How does a small helical protein hold on to a surface where greasy side chains lie right beside charged ones? On this glutathione S-transferase from a Gammaproteobacteria bacterium, leucines and aromatic rings share the site with arginines, acids and exposed loop backbone. A binder has to cover the nonpolar parts without stranding polar groups that were content in water. Every structure and binding outcome here comes from a prediction, and none has been measured.

The target sequence: MTILYGNGQSRSFRALWALEEANMRYEYKHVDLGLGGEGSAPDKKYLSLNSQGKVPVLTDGDLVLTESAAILNYIAALKPSSHLVPENDPALRARYDQISFFVLSELEQPLWTSGKHRFALPEKVRVLAVLDTAHWDLARQ

The starting binder, a 76-residue minibinder: MPSFKELLQELARRLKEAAEELKEILEESAKKNGNPDAKIDKKAVLTQLAIFVFGVAAAGDDDDDDDAEDFLKALQ

The predicted pose of the binder on its target:
Amino acid sequence: MTILYGNGQSRSFRALWALEEANMRYEYKHVDLGLGGEGSAPDKKYLSLNSQGKVPVLTDGDLVLTESAAILNYIAALKPSSHLVPENDPALRARYDQISFFVLSELEQPLWTSGKHRFALPEKVRVLAVLDTAHWDLARQ
Amino acid sequence: MPSFKELLQELARRLKEAAEELKEILEESAKKNGNPDAKIDKKAVLTQLAIFVFGVAAAGDDDDDDDAEDFLKALQ
Repeated sequence: MTILYGNGQSRSFRALWALEEANMRYEYKHVDLGLGGEGSAPDKKYLSLNSQGKVPVLTDGDLVLTESAAILNYIAALKPSSHLVPENDPALRARYDQISFFVLSELEQPLWTSGKHRFALPEKVRVLAVLDTAHWDLARQ
Repeated sequence: MPSFKELLQELARRLKEAAEELKEILEESAKKNGNPDAKIDKKAVLTQLAIFVFGVAAAGDDDDDDDAEDFLKALQ
């Protein structure tokens, strides 16, 4: 039984999209991230699956996976006909990993940093100078 | 320095370029694994890459009321 624990359209959506694209059968369980959004952990039951209280989490029998990109790669391995990830060729897989890690570390992280300091963080902890660094990092890519 | 909107537009351009390369990689893999007529839909590949990147940006959207905003604050 494949269960996806998620909340909204954030990184949980990466895993949800992969499940749908691979035409997999799954259950979806909504996780409330708590009041005030200041890092409050969800209820204790969920923390036993992910001690950081983050989404998404995928369970498949005894397997418990975090990290939405890792979940996507797992789904692709279960359903190779989906063609989401290269198979049986270490060089092609390395090129896929190169693109995937580049997107996550060099494109997503500067965008995430900018979004946090513009919109998401409490105003008192926003650092406007970080926006310049994040923009420079993203632009040079 | 570009505005945030301009950075998102440049990011979209960069993702389209990455999607072309990823599409070629996935088509080559499928052909080597018994599907010589494989055609990988560029829109699906672009969606996959966009989800890697815009999952955070979508979570910062004020109109996505409860879940994304709460999730972002929980990261603190």

The binder has three helices and initially meets the target mainly through the first two. Each mutant is compared with the working design, the best so far, and substitution positions always refer to the binder.

We begin with F to L at position 4 and L to I at position 75. The pair is predicted to be harmless, but is not kept. In helix 1, F4 lies against target L111, R118 and F119, while the smaller leucine reaches only R118, so the ring seems dispensable here. Position 75, in helix 3, makes no lasting contact either way.

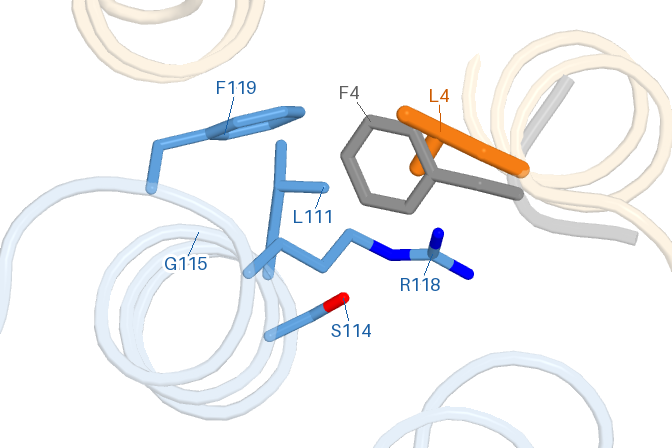
F to L at position 4 near target L111, R118 and F119, with the old side chain gray, the new one orange and the target blue. Throughout, dashed lines are the polar contacts of just the one model drawn; the text counts only contacts that most of the models share.

With I to N at position 25, computed binding holds level, and isoleucine stays. This helix 1 residue rests on target L92 and R95. Asparagine gives up R95 but still touches L92 and hydrogen bonds to its backbone, perhaps an even trade.

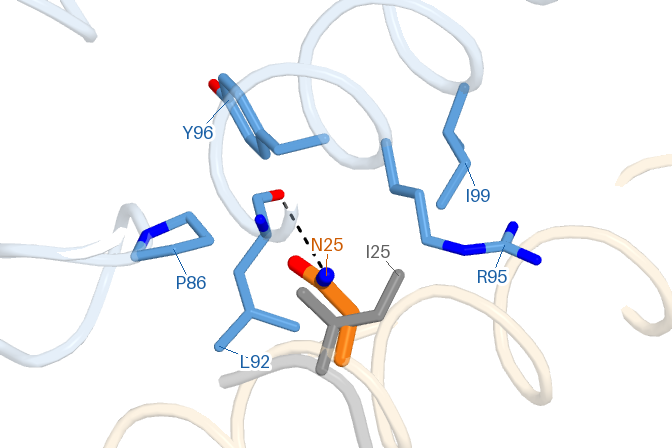
I to N at position 25, near target L92 and R95.

Next come L to F at position 8, D to Q at position 67 and D to H at position 70. The mutant scores alongside the working design and is set aside. Phenylalanine loses the leucine's contact with target L111, and neither helix 3 position engages the target before or after.

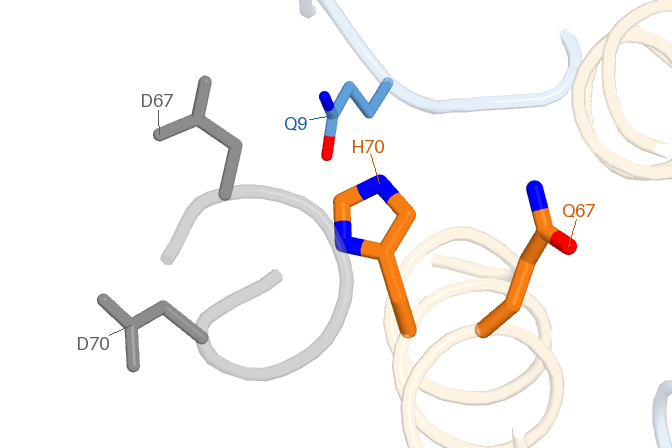
D to Q at position 67 and D to H at position 70, near target Q9, with the old binder laid onto the new pose.

Combining F to I at position 4, E to R at position 28 and I to V at position 51 leaves predicted binding about the same, so none is adopted. I4 only grazes target S114 and R118, and V51 keeps target F13 and R14 but loses W17. R28 still rests on target L92 but brings positive charge near R95. A new salt bridge from binder E21 to that arginine may compensate.

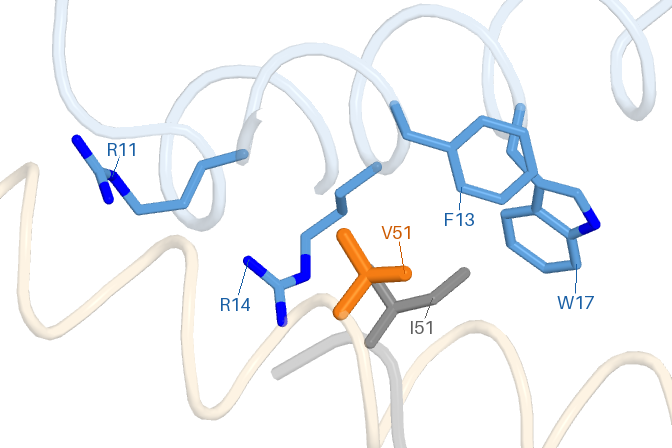
I to V at position 51, near target F13, R14 and W17.

G to D at position 55 is favored by the calculation and enters the working design. The helix 2 glycine hardly meets target Q9 and S10. Aspartate hydrogen bonds to the backbone of target S10 and R11, forms a salt bridge with R11 and touches W112. Backbone NH groups and an arginine are natural partners for a carboxylate, which probably explains the gain.

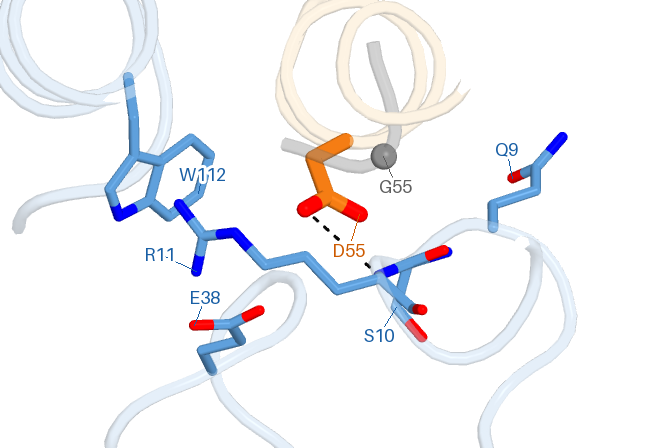
G to D at position 55, near target S10, R11 and W112.

A to L at position 18 with I to A at position 51 gives a better predicted binder, and both are carried forward. In helix 1, alanine scarcely reaches target I99 and V103, whereas leucine settles against I99 and F102. Position 51 retreats from target F13, R14 and W17 to a light touch on F13. Filling out the hydrophobic patch is a plausible benefit, though the effects cannot be separated.

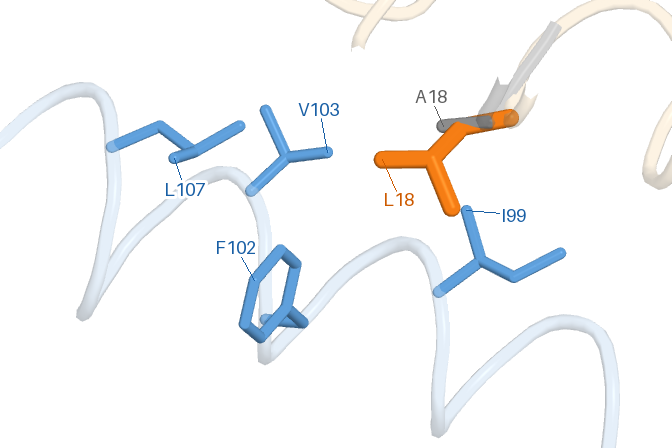
A to L at position 18, near target I99, F102 and V103.

When I to H at position 25 is paired with A to I at position 74, computed binding goes down sharply, and the mutant is dropped. I25 had covered target L92 and R95, while A74 had no regular target partner. The mutant cannot be placed reliably, so there are no new contacts to explain the loss. Asparagine was tolerated at 25, so polarity alone is an unlikely cause.

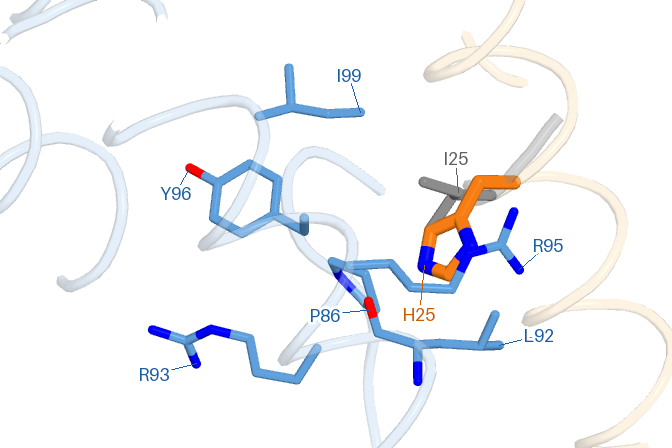
I to H at position 25, near target L92 and R95, with the mutant laid onto the earlier design's pose.

L to Y at position 49 is predicted to be harmful, so leucine remains. In helix 2, L49 touches target I99 and hydrogen bonds through its backbone to target R14. Tyrosine lies against S100 and V103 instead, and contacts shift at the binder's N-terminus. The large, polar-tipped ring may fit this space poorly.

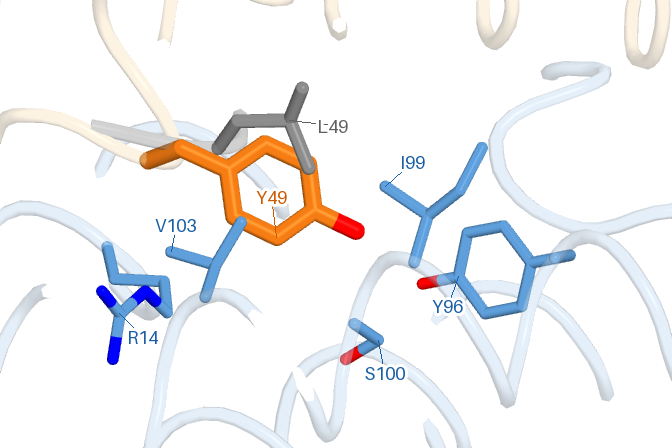
L to Y at position 49, near target I99, S100 and V103.

The calculation is indifferent to F to N at position 52 with F to L at position 71, and the working design stands. In this comparison neither phenylalanine holds a consistent target contact, nor does L71. N52 hydrogen bonds to target S68 and the backbone of R11 and R14, but those bonds may only repay the cost of leaving water.

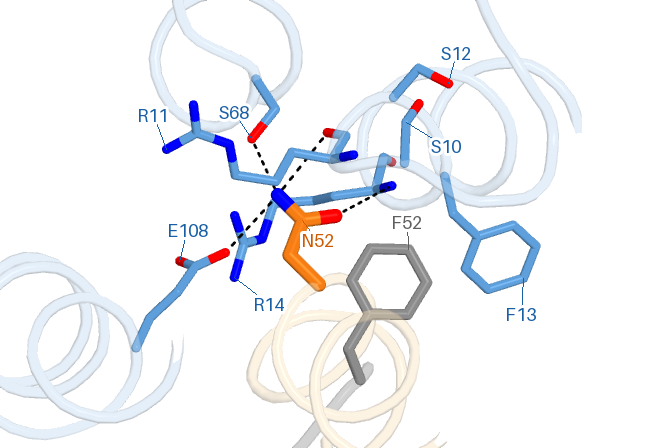
F to N at position 52, near target R11, R14 and S68, with the old binder laid onto the new pose.

With L to D at position 7 and E to I at position 10, computed binding goes up, and both join the working design. L7 lay on target H135 and A139. Aspartate hydrogen bonds to H135, forms a salt bridge with R118 and touches L138, while I10 covers A139, where glutamate had no stable contact. The swap appears to put charge and grease each beside a suitable partner, though neither is tested alone.

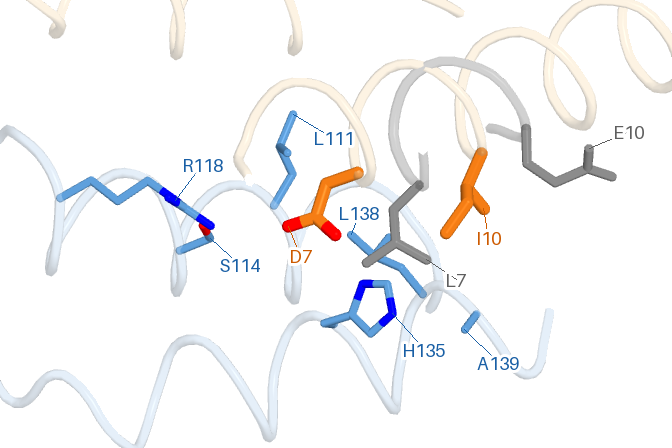
L to D at position 7 and E to I at position 10, near target R118, H135, L138 and A139.

R to K at position 14 and I to V at position 40 make a mutant that scores level and is not retained. Binder R14 hydrogen bonds to the backbone of target Q141, whereas lysine merely brushes Q141 and L107. In the binder's loop, valine loses the isoleucine's contact with target H83. Neither interaction seems essential.

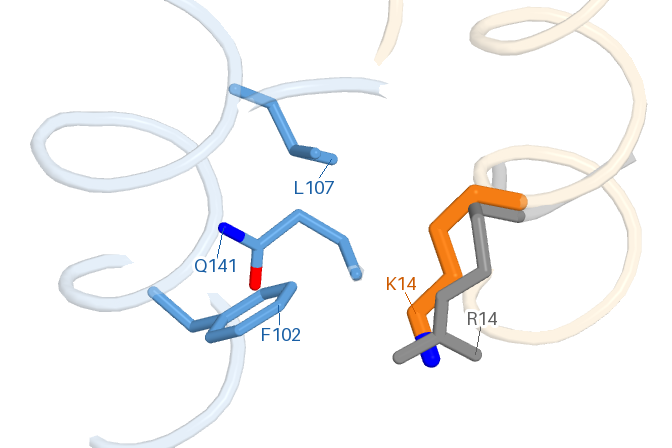
R to K at position 14, near target L107 and Q141.

Now take F to I at position 54, A to N at position 59 and D to Y at position 67. Together they are predicted to be helpful, and all are kept. Positions 54 and 59 loosen their contacts with target F13 and W112 respectively, while binder F52 picks up W112. Y67 brings helix 3 against target F119, where aspartate had no partner. That aromatic pairing could be the benefit, but it is not isolated.

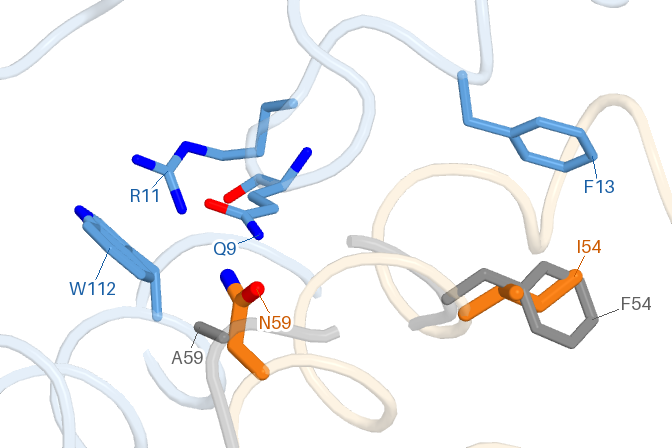
A to N at position 59 and F to I at position 54, near target Q9, F13 and W112.

Q to M at position 48 plus F to M at position 52 scores below the working design and is discarded. M48 keeps target W17 and L72 and gains a backbone hydrogen bond to R14, but lacks glutamine's bond to the L84 backbone. M52 keeps target R11 and E108 but loses W112. Either loss could matter, although asparagine was tolerated at 52 earlier.

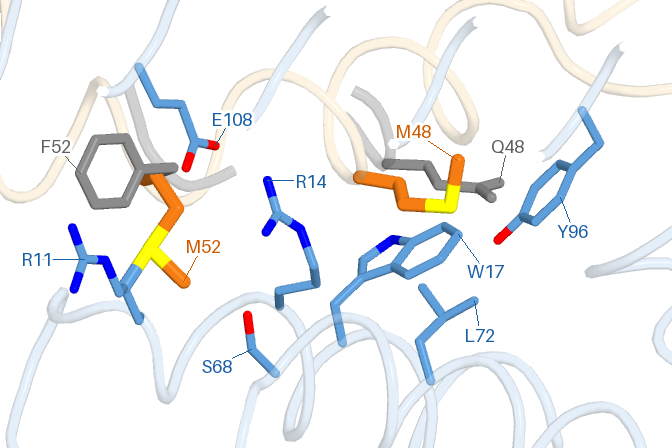
Q to M at position 48 and F to M at position 52, near target R11, W17, L72 and E108.

The calculation disfavors F to P at position 4 with E to F at position 6, and neither is kept. F4 spans target L111, S114, R118 and F119, while proline just skims R118. F6 touches target H135 more lightly than glutamate did. Since leucine and isoleucine shed contacts at 4 harmlessly, proline's effect on the helix, or the change at 6, may be responsible.

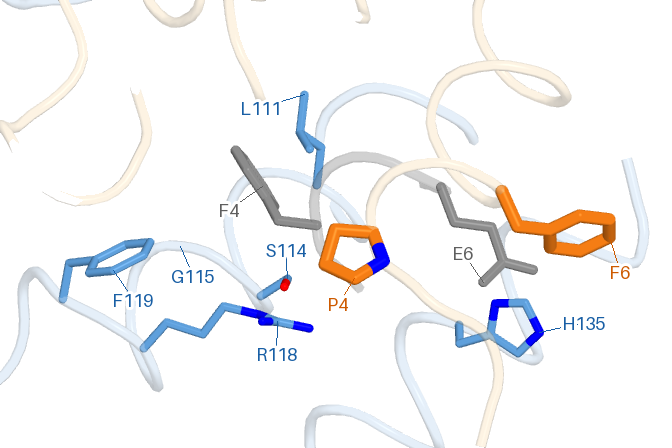
F to P at position 4 and E to F at position 6, near target R118, F119 and H135.

L to M at position 11 with L to E at position 49 yields a much poorer predicted binder, which is dropped. M11 keeps target L107 and L111 but trades L138 for E108. L49 lightly touched target R14, I99, V103 and E108; glutamate forms a salt bridge with R11 but sits near the like charge of E108. The pose shifts, and helix 2 loses contacts with target F13 and W17. A charge at 49 is a likely culprit, though methionine may contribute.

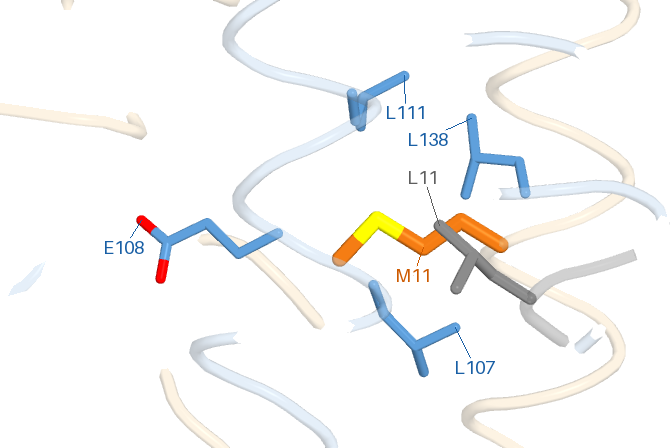
L to M at position 11, near target L107, E108, L111 and L138.

For F to M at position 4 and I to F at position 10, computed binding goes down, leaving the working design unchanged. M4 loses target L111, F10 moves from target A139 to L138 and Q141, and binder Y67 comes off target F119. Given the earlier tolerance at 4, the bulkier residue at 10 is a reasonable suspect.

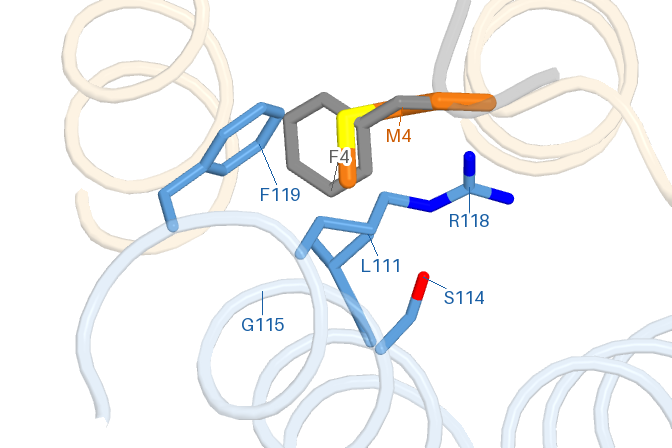
F to M at position 4, near target L111, S114, R118 and F119.

L to N at position 49 is disfavored by the calculation and is not adopted. Leucine's contacts are light, and asparagine still grazes target R14 and V103, so contacts explain little. Taken with tyrosine and glutamate, this suggests a preference for a medium-sized nonpolar side chain, possibly to support the binder's own fold.

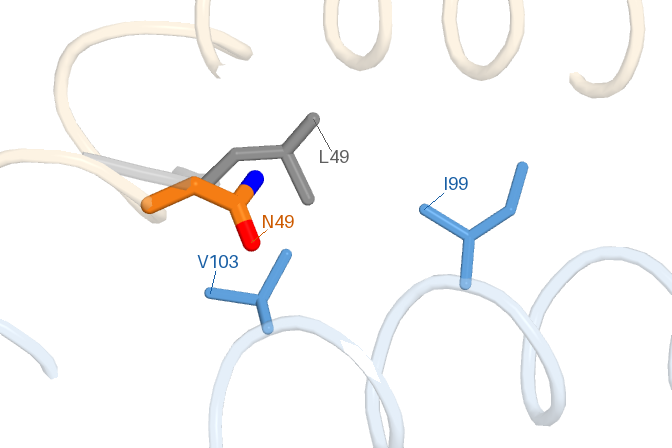
L to N at position 49, near target I99 and V103.

D to T at position 7, S to F at position 29 and N to Q at position 59 are together predicted to be harmful, and are set aside. T7 keeps the hydrogen bond to target H135 but loses L138, and position 59 stays marginal. F29 spreads over target H83, P86, E87 and L92, at the price of serine's hydrogen bond to the E87 backbone. Other helix 1 contacts disappear, as if the ring props the helix away.

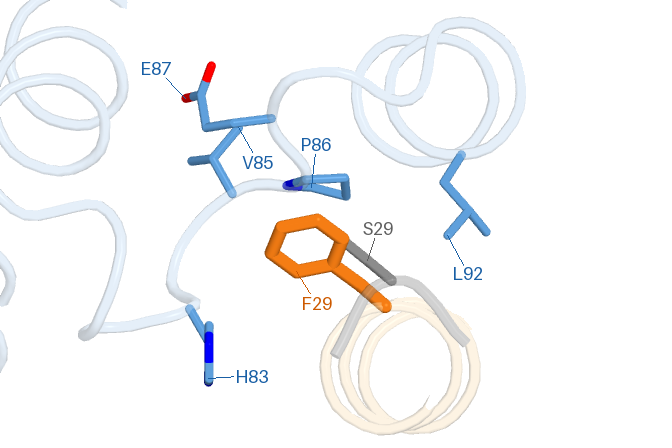
S to F at position 29, near target H83, P86, E87 and L92.

A to G at position 44 with V to A at position 56 scores far below the working design and is not kept. Position 44 only grazes the target either way. V56 sits on target L111 and W112, but alanine hardly reaches W112, and binder F52 loses that ring too. Uncovering this patch may be costly, and glycine may also destabilize helix 2.

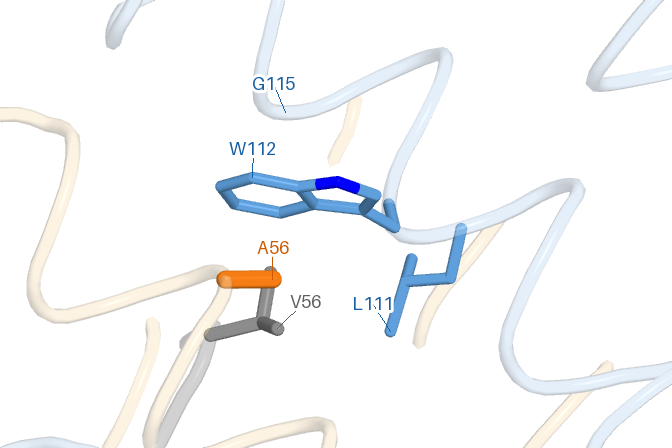
V to A at position 56, near target L111 and W112.

The best design overall carries D7, I10, L18, A51, I54, D55, N59 and Y67. It is a far better predicted binder than the start, with a confidently modelled interface.

Its sequence: MPSFKEDLQILARRLKELAEELKEILEESAKKNGNPDAKIDKKAVLTQLAAFVIDVAANGDDDDDDYAEDFLKALQ

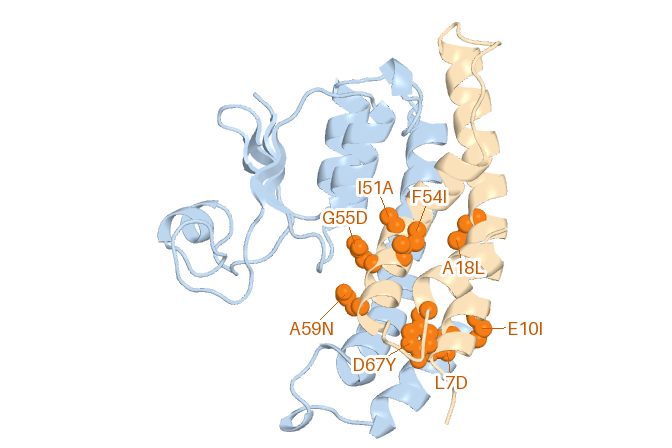
The final complex, with the target pale blue, the binder pale orange and side chains that differ from the start as orange spheres.

The predictions favor a nonpolar center. Binder L11, L15, L18 and L22 follow the target helix from L111 back to Y96, while V56 covers target L111 and W112 and leucine is preferred at 49. Toward the edges, the favored combinations put I10 on target A139 and Y67 on target F119, though these arrived with other substitutions.

Around that center, the predictions favor polar side chains with well-placed partners. The clearest case is aspartate at 55, beside the backbone of the target's S10 to F13 stretch, where it bonds to F13 in the final model. Binder D7 meets target H135, and binder S29 and Q48 bond to the backbone of target E87 and L84.

The predictions argue against tyrosine, asparagine or glutamate at 49. More tentatively, since these came in combinations, they disfavor shrinking 56, glycine at 44, proline at 4, phenylalanine at 10 or 29, and histidine at 25 paired with isoleucine at 74.